The binder covers a surface of the target built around an exposed β-strand, with a hydrophobic patch and several charged side chains beside it and a helix nearby. The target is a DUF2007 domain-containing protein from Bdellovibrionota, possibly a single domain of it, and the binder is a 94-residue minibinder. All structures and outcomes here are computed predictions, and none comes from an experiment.

Target sequence: MEGAVDRFVVITTTSEQVLANKTCQAIEDAGIPVMLDHRQIGSGQRFASGFRVLVPSQHSQTAQRLAQATSSAYYVTSATSAI

Starting binder: SNEKESENFVVPSKPKGKRITDKMIEKVKKFLGNSAPEFVEKLKLAKIMNEQLLEEDKKEGVIKREISITRPKSLSGKRLKALRNLISKLIKAQ

Predicted starting complex, target first:
């Protein structure tokens, strides 16, 4: 594996497909490998579903910053000027 | 701008289903040659992540999962379609 990748870490989660896709795109544009995991958990709560964005642990800090910037821009662009 | 070119690749990730294998990765690497080496690396990383998630799935009660990776940006048109078809064929051949 390129470098010392031992594990993947979740750097952000969202229920919104569009935000998940934009986040992955921003991270990949910075040259960081990124994967999107869409999973459904069914136990005593029936369902929990969402998107998880995962990157190799060595890129976690940079990917988190990119994800935060993407999220901030996303909600501004969604035309609500009130957060 | 092409809807087909913007689609991500869904890779094998189910606990009891088909998986990314070293043989699959080698066949994709042969197909790509020197093109899109980053996509081959994404497949290798997706295999590692899939293995990590298998243990997590058992602990958390995951009943459904899809893993997606981004398309190779350096491929378009016929070569991207050919790559997509190859991966689909390799998944089905398991």

The binder's second strand pairs with target residues L36 to Q40, while its second helix lies over target F8, P33, M35 and L54. Each variant is made from, and compared with, the baseline, meaning the best design so far. Mutations always refer to the binder.

## Variant 1: S68Y

With S68Y, in the pairing strand, the design ranks higher. Serine offers only a backbone hydrogen bond to target L36. Tyrosine keeps that bond and lays its ring against target L36 and F51, which plausibly helps by covering nonpolar surface that serine cannot reach. Binder I48 loses contact with target F8. This variant becomes the baseline.

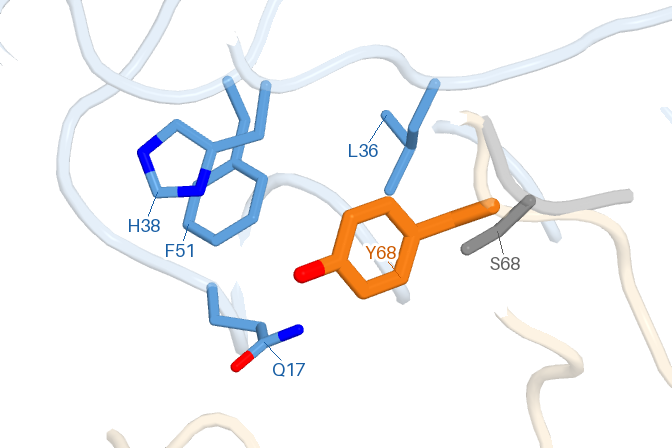
S68Y, with the old side chain in gray, the new one in orange and target Q17, L36, H38 and F51 in blue. Each close-up shows one of several predicted models, with close polar atoms joined by dashes; the discussion ignores those that don't recur across predictions.

## Variant 2: V62I

V62I, in the loop before that strand, ranks lower. Valine rests against target R39, and the longer isoleucine also reaches target I41. Elsewhere, binder I48 regains target F8 while binder A46 leaves target M35. These contacts do not explain the drop, and valine stays.

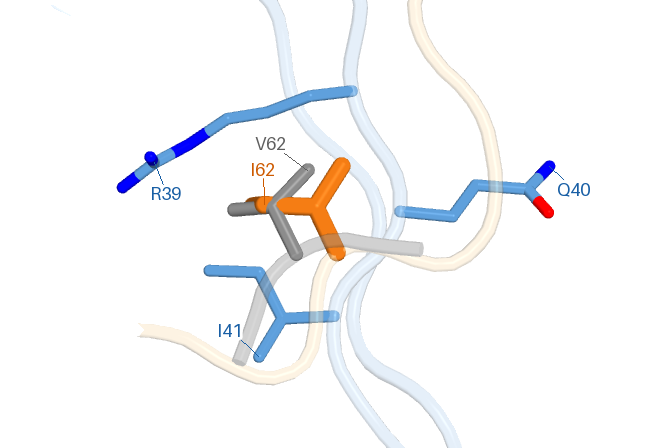
V62I beside target R39, Q40 and I41.

## Variant 3: K64G

K64G leaves the ranking about the same. Glycine gives up lysine's side-chain contact with target Q40 but preserves the backbone hydrogen bond to it, suggesting that the main chain does the useful work at this strand position. The baseline is unchanged.

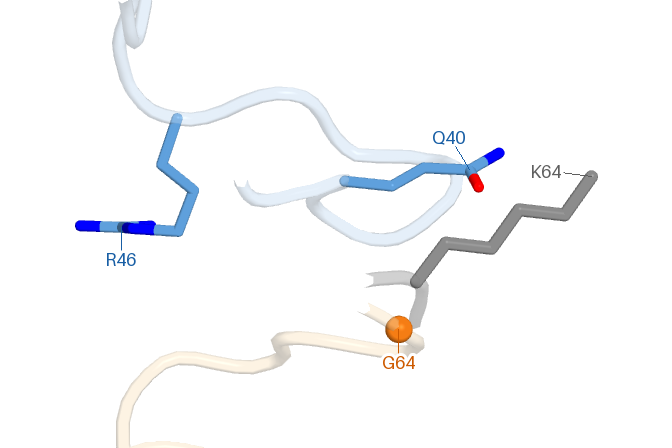
K64G with target Q40 and R46.

## Variant 4: Y68L, T70P

Together, the strand mutations Y68L and T70P rank higher. Leucine retains tyrosine's contacts with target L36 and F51, whereas proline forfeits threonine's hydrogen bond and packing with target E28. Binder K42 gains a hydrogen bond to the backbone of target V34, and binder M49 reaches target D37. Proline may favorably stiffen the chain, but neither mutation is tested alone. Both enter the baseline.

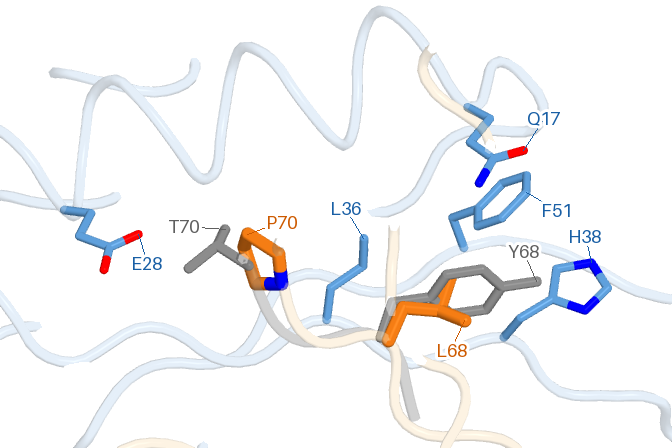
Y68L and T70P with target Q17, E28, L36, H38 and F51.

## Variant 5: K64E, L68Y

The ranking holds roughly steady with K64E and L68Y. Glutamate keeps just the backbone bond to target Q40, and tyrosine covers target L36 and F51 as leucine does. Barring effects that cancel, position 64 tolerates a charge reversal and position 68 accepts either large hydrophobic residue. Neither mutation is kept.

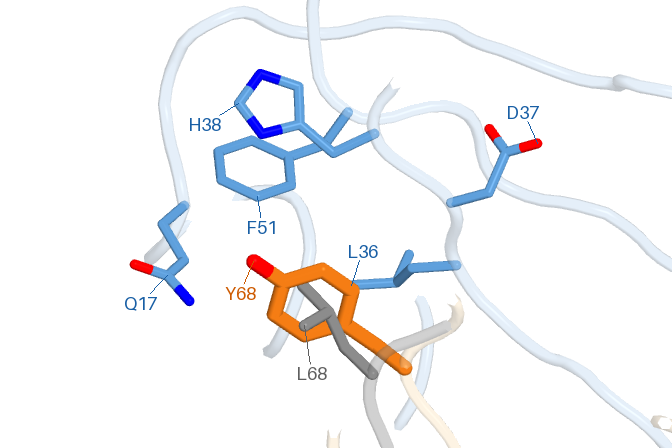
L68Y with target Q17, L36, D37, H38 and F51.

## Variant 6: M49Q

M49Q, in the interface helix, ranks lower. Methionine spans target F8, M35, D37 and L54, but glutamine reaches only F8 and M35. Binder L45 also loses target M35, and binder Q52 loses its packing and hydrogen bond with target F8. A polar amide probably suits this largely nonpolar patch poorly, so methionine stays.

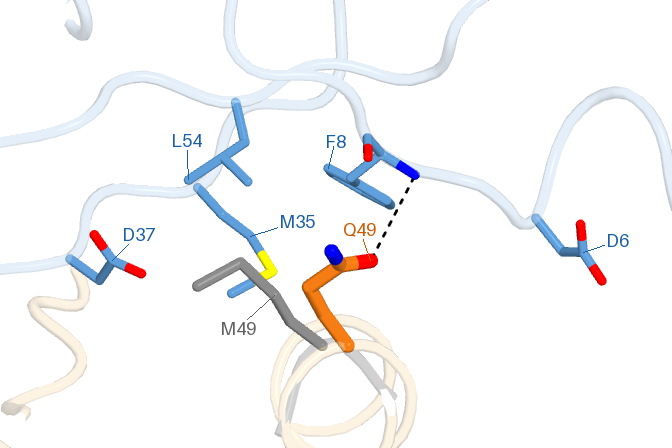
M49Q with target D6, F8, M35, D37 and L54.

## Variant 7: K42H, K64T, L68Q, K73H

Combining K42H, K64T, L68Q and K73H lowers the ranking. In the helix, H42 lacks lysine's salt bridge to target E28 and its hydrogen bond to target V34. In the strand, Q68 still meets target L36 but misses F51, and T64 keeps only its backbone bond. Loop residue H73 adds a hydrogen bond to target E28. The lost charge pair and reduced hydrophobic cover are plausible causes, though they cannot be separated. The set is dropped.

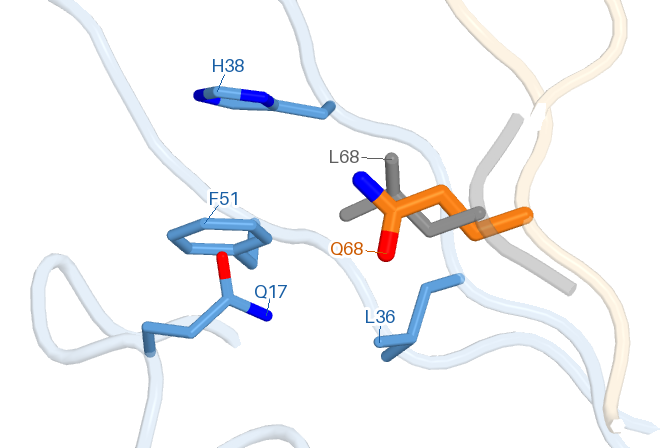
L68Q with target Q17, L36, H38 and F51.

## Variant 8: M49V, L53N, V62E, E66S

The variant carrying M49V, L53N, V62E and E66S ranks lower. The shorter V49 no longer reaches target D37 or L54, and E62 abandons the packing that valine has in this baseline against target R39 and I41. Binder I63 loses its backbone bond to target Q40, while S66 retains its own to target H38. Helix residue N53 adds hydrogen bonds to target D37 and R52, which apparently fail to offset the losses. None is adopted.

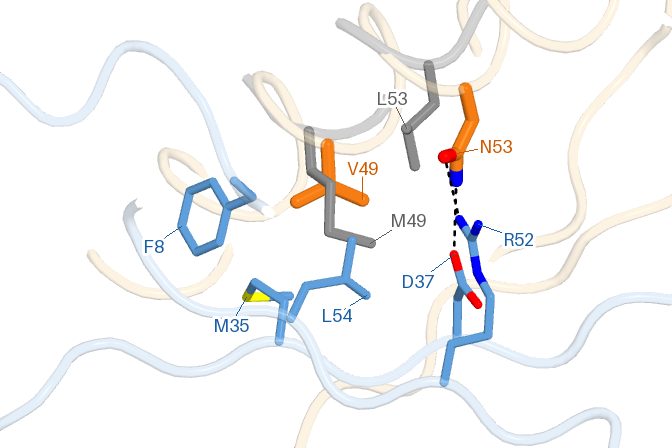
M49V and L53N with target F8, M35, D37, R52 and L54.

## Variant 9: L45A, E66F

L45A with E66F ranks below the baseline. Leucine in the helix touches target F8 and M35, but alanine touches only F8. F66 keeps the strand's backbone bond to target H38 without finding a partner for its ring. Thinner cover of the hydrophobic patch or an exposed aromatic group could be responsible, and both mutations are discarded.

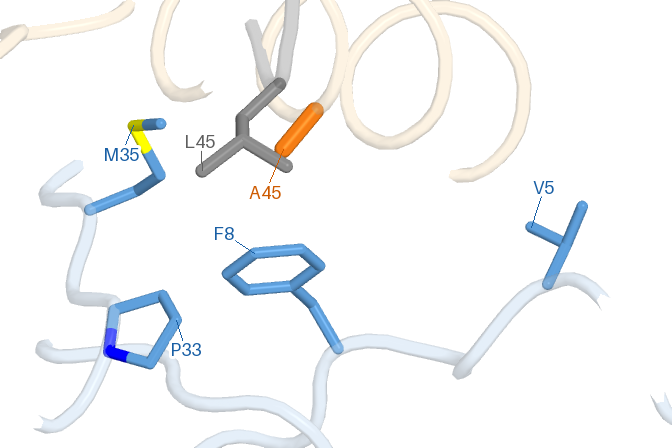
L45A with target V5, F8, P33 and M35.

## Variant 10: E5N, I63L

With E5N and I63L, the design ranks far lower. Loop position 5 has no persistent target contact before or after. I63, however, bonds to the backbone of target Q40 and packs against Q40, G42 and F47, all of which leucine loses as the binder shifts position. Isoleucine's β-branched side chain favors strand geometry and may secure this end of the pairing, although E5N could also contribute. The baseline stands.

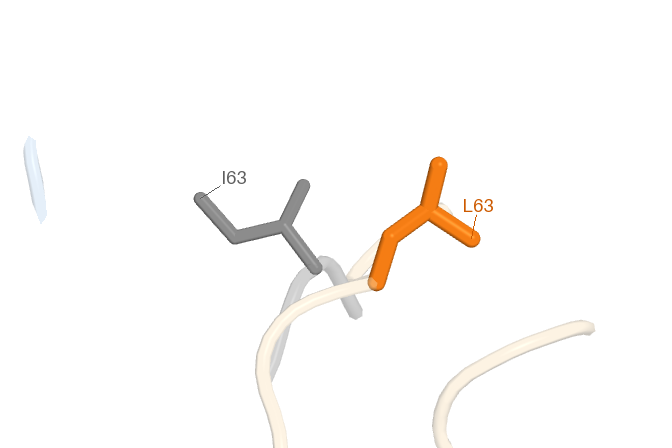
I63L, with the old binder overlaid on the new pose and no target residue near enough to draw.

## Variant 11: N8L, L45Y, Q52W, L68T

N8L, L45Y, Q52W and L68T together rank far lower. In the helix, Y45 loses target M35, and W52 only grazes target F8, whereas glutamine packs against target R7 and F8 and hydrogen-bonds to the F8 backbone. T68 retains the strand's backbone bond but no longer covers target L36 or F51. Loop residue L8 gains contact with target N21. The damage may be spread over both helix and strand, and nothing is kept.

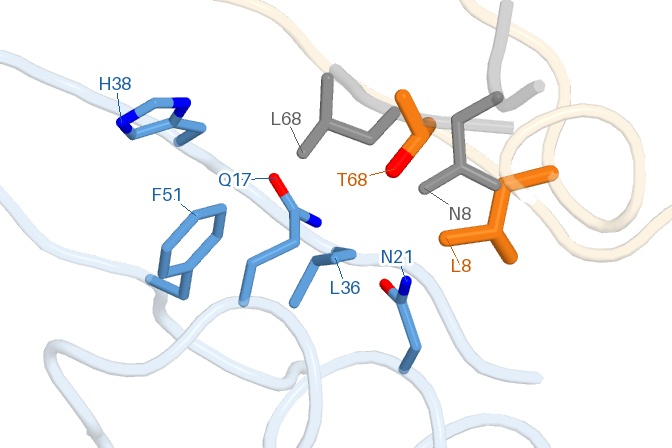
L68T and N8L with target Q17, N21, L36, H38 and F51.

## Variant 12: N8D, V62I

A lower ranking follows from N8D with V62I. Position 8 remains at the fringe of target Q17 and N21, and isoleucine meets target R39 and I41 just as valine does. Binder E56 loses its salt bridge to target R52, while binder D57 gains one to target R39. The contacts offer no clear cause, and the pair is set aside.

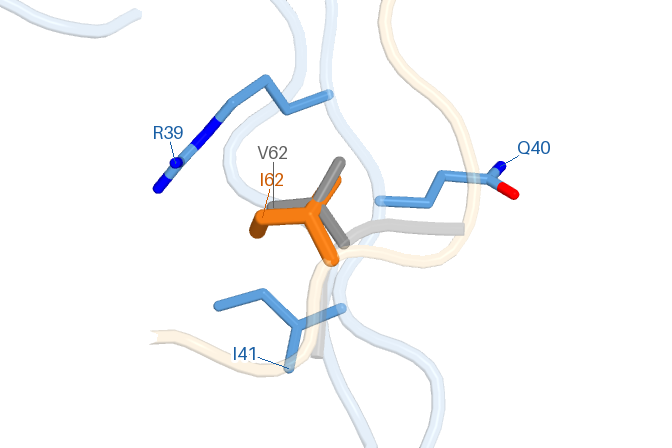
V62I with target R39, Q40 and I41.

## Variant 13: L45M

L45M ranks about level with the baseline. Methionine preserves leucine's contacts with target F8 and M35 and extends to target P33. A flexible hydrophobic side chain of similar size seems to serve equally well, so leucine remains.

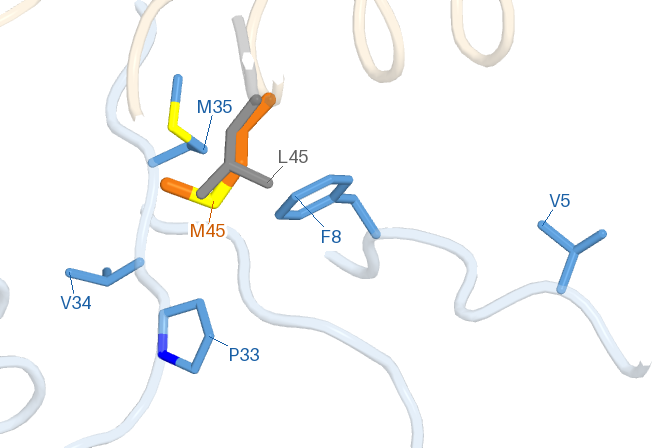
L45M with target V5, F8, P33, V34 and M35.

## Variant 14: E41D, K42R

The helix mutations E41D and K42R rank lower. Aspartate loses a marginal contact with target M1. Arginine maintains the salt bridge to target E28 but lacks lysine's hydrogen bond to the target V34 backbone, and binder E56 again loses target R52. Conserving both charges is not sufficient here, though the responsible mutation is unclear. The baseline is retained.

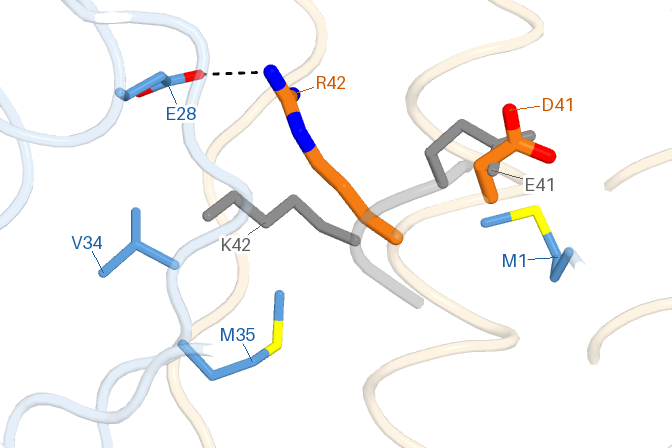
K42R and E41D with target M1, E28, V34 and M35.

## Variant 15: V62I, P70N

Pairing V62I with P70N lowers the ranking. Isoleucine keeps valine's partners, target R39 and I41, and asparagine makes a hydrogen bond to target E28 that proline lacks. The result fits a conformational benefit from proline, but V62I has already ranked lower alone and might account for it. Neither is carried forward.

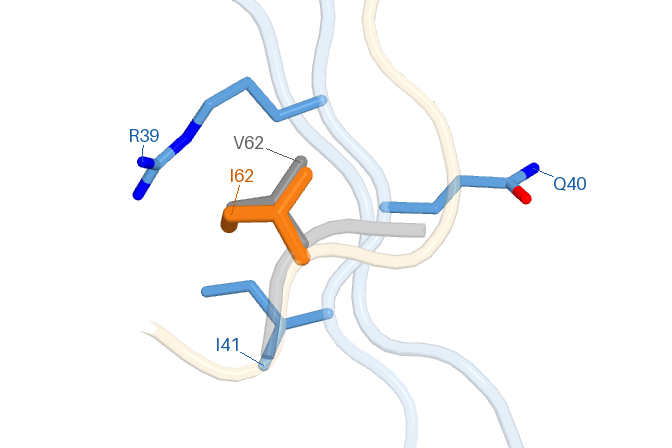
V62I next to target R39, Q40 and I41.

## Variant 16: P12L, V62I, K64G, L68Y

P12L, V62I, K64G and L68Y together rank higher. Y68 covers target L36 and F51 and adds a hydrogen bond to target Q17. I62 keeps valine's contacts, and G64 keeps the backbone bond to target Q40. Position 12, in the first strand, has no lasting target contact, yet nearby binder F9 now packs against target N21, C24 and L36. Binder K42, L45 and M49 lose target V34, M35 and D37, respectively.

Removing proline may let the first strand settle against the target. That reading is tentative: the other mutations have brought no gain in earlier variants, but P12L is not tested alone. All four join the baseline.

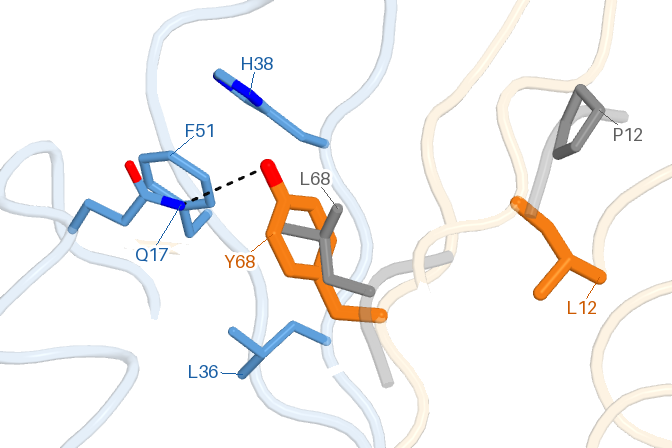
L68Y and P12L with target Q17, L36, H38 and F51.

## Variant 17: L45D, I48R, Q52F, G64K

The combination of L45D, I48R, Q52F and G64K ranks lower. D45 retains target F8 but loses V5 and P33, and R48 gives up isoleucine's light contact with the target. F52 lies against target D6 and R7 without glutamine's hydrogen bond to F8. K64 keeps the backbone pairing, while binder Y68 loses its bond to target Q17. Charge beside the hydrophobic patch is a likely liability, though it is not isolated. The baseline stays.

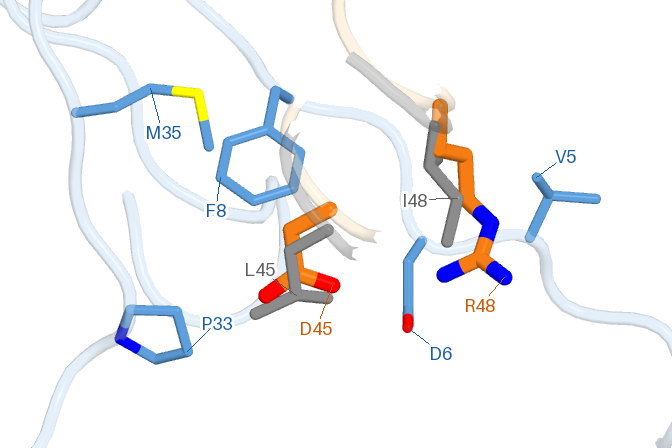
L45D and I48R with target V5, D6, F8, P33 and M35.

## Variant 18: N50H, S88N

N50H and S88N make little difference to the ranking. These positions, in the second and third helices, have no persistent target contact with either residue, which probably explains their tolerance. Neither mutation is retained.

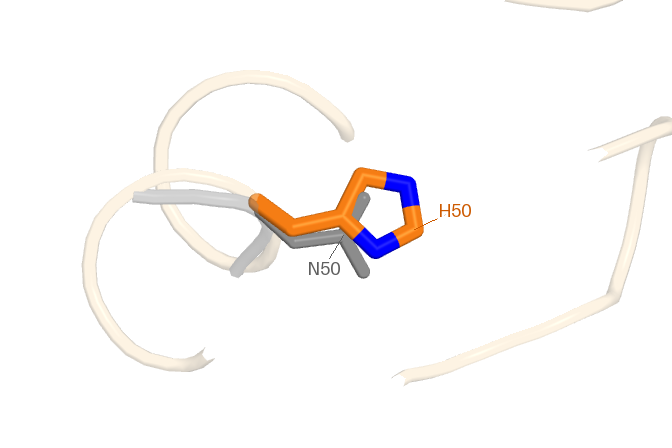
N50H, with no target residue close enough to be drawn.

## The final design and what the target favors

The best design is variant 16, which carries P12L, V62I, K64G, S68Y and T70P relative to the start. It ranks far higher than the starting binder, and its interface is predicted with confidence.

Final binder: SNEKESENFVVLSKPKGKRITDKMIEKVKKFLGNSAPEFVEKLKLAKIMNEQLLEEDKKEGIIGREIYIPRPKSLSGKRLKALRNLISKLIKAQ

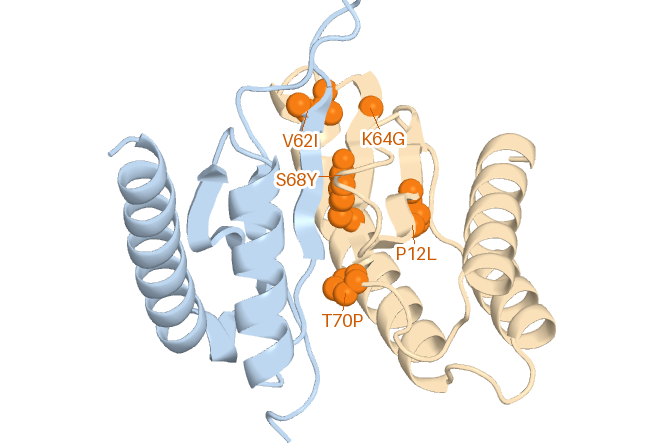
The final complex, with the target in pale blue, the binder in pale orange and side chains that differ from the start as orange spheres.

The predictions favor a binder strand that pairs through its backbone with target L36, H38 and Q40. Isoleucine appears best retained at binder position 63, whereas position 64 tolerates very different side chains. Position 68 favors tyrosine or leucine over target L36 and F51, and binder F9 extends this cover toward the target helix. Proline at 70 and leucine at 12 accompany gains, but only in combinations.

On the binder helix, the models favor methionine at 49 and leucine or methionine at 45 over the patch around target F8 and M35. The best design also keeps binder Q52 bonded to the target F8 backbone and has salt bridges from binder K42 to target E28, E56 to R39 and R52, R65 to D37, and K73 to D29.

The predictions argue most directly against glutamine at 49. Less certainly, because the evidence comes from combined mutations, they disfavor small or charged residues at 45, aromatics at 52, polar replacements such as glutamine or threonine at 68, and substitutions at 42 or 63. An added contact alone does not ensure better predicted binding, especially when existing packing or strand pairing is lost.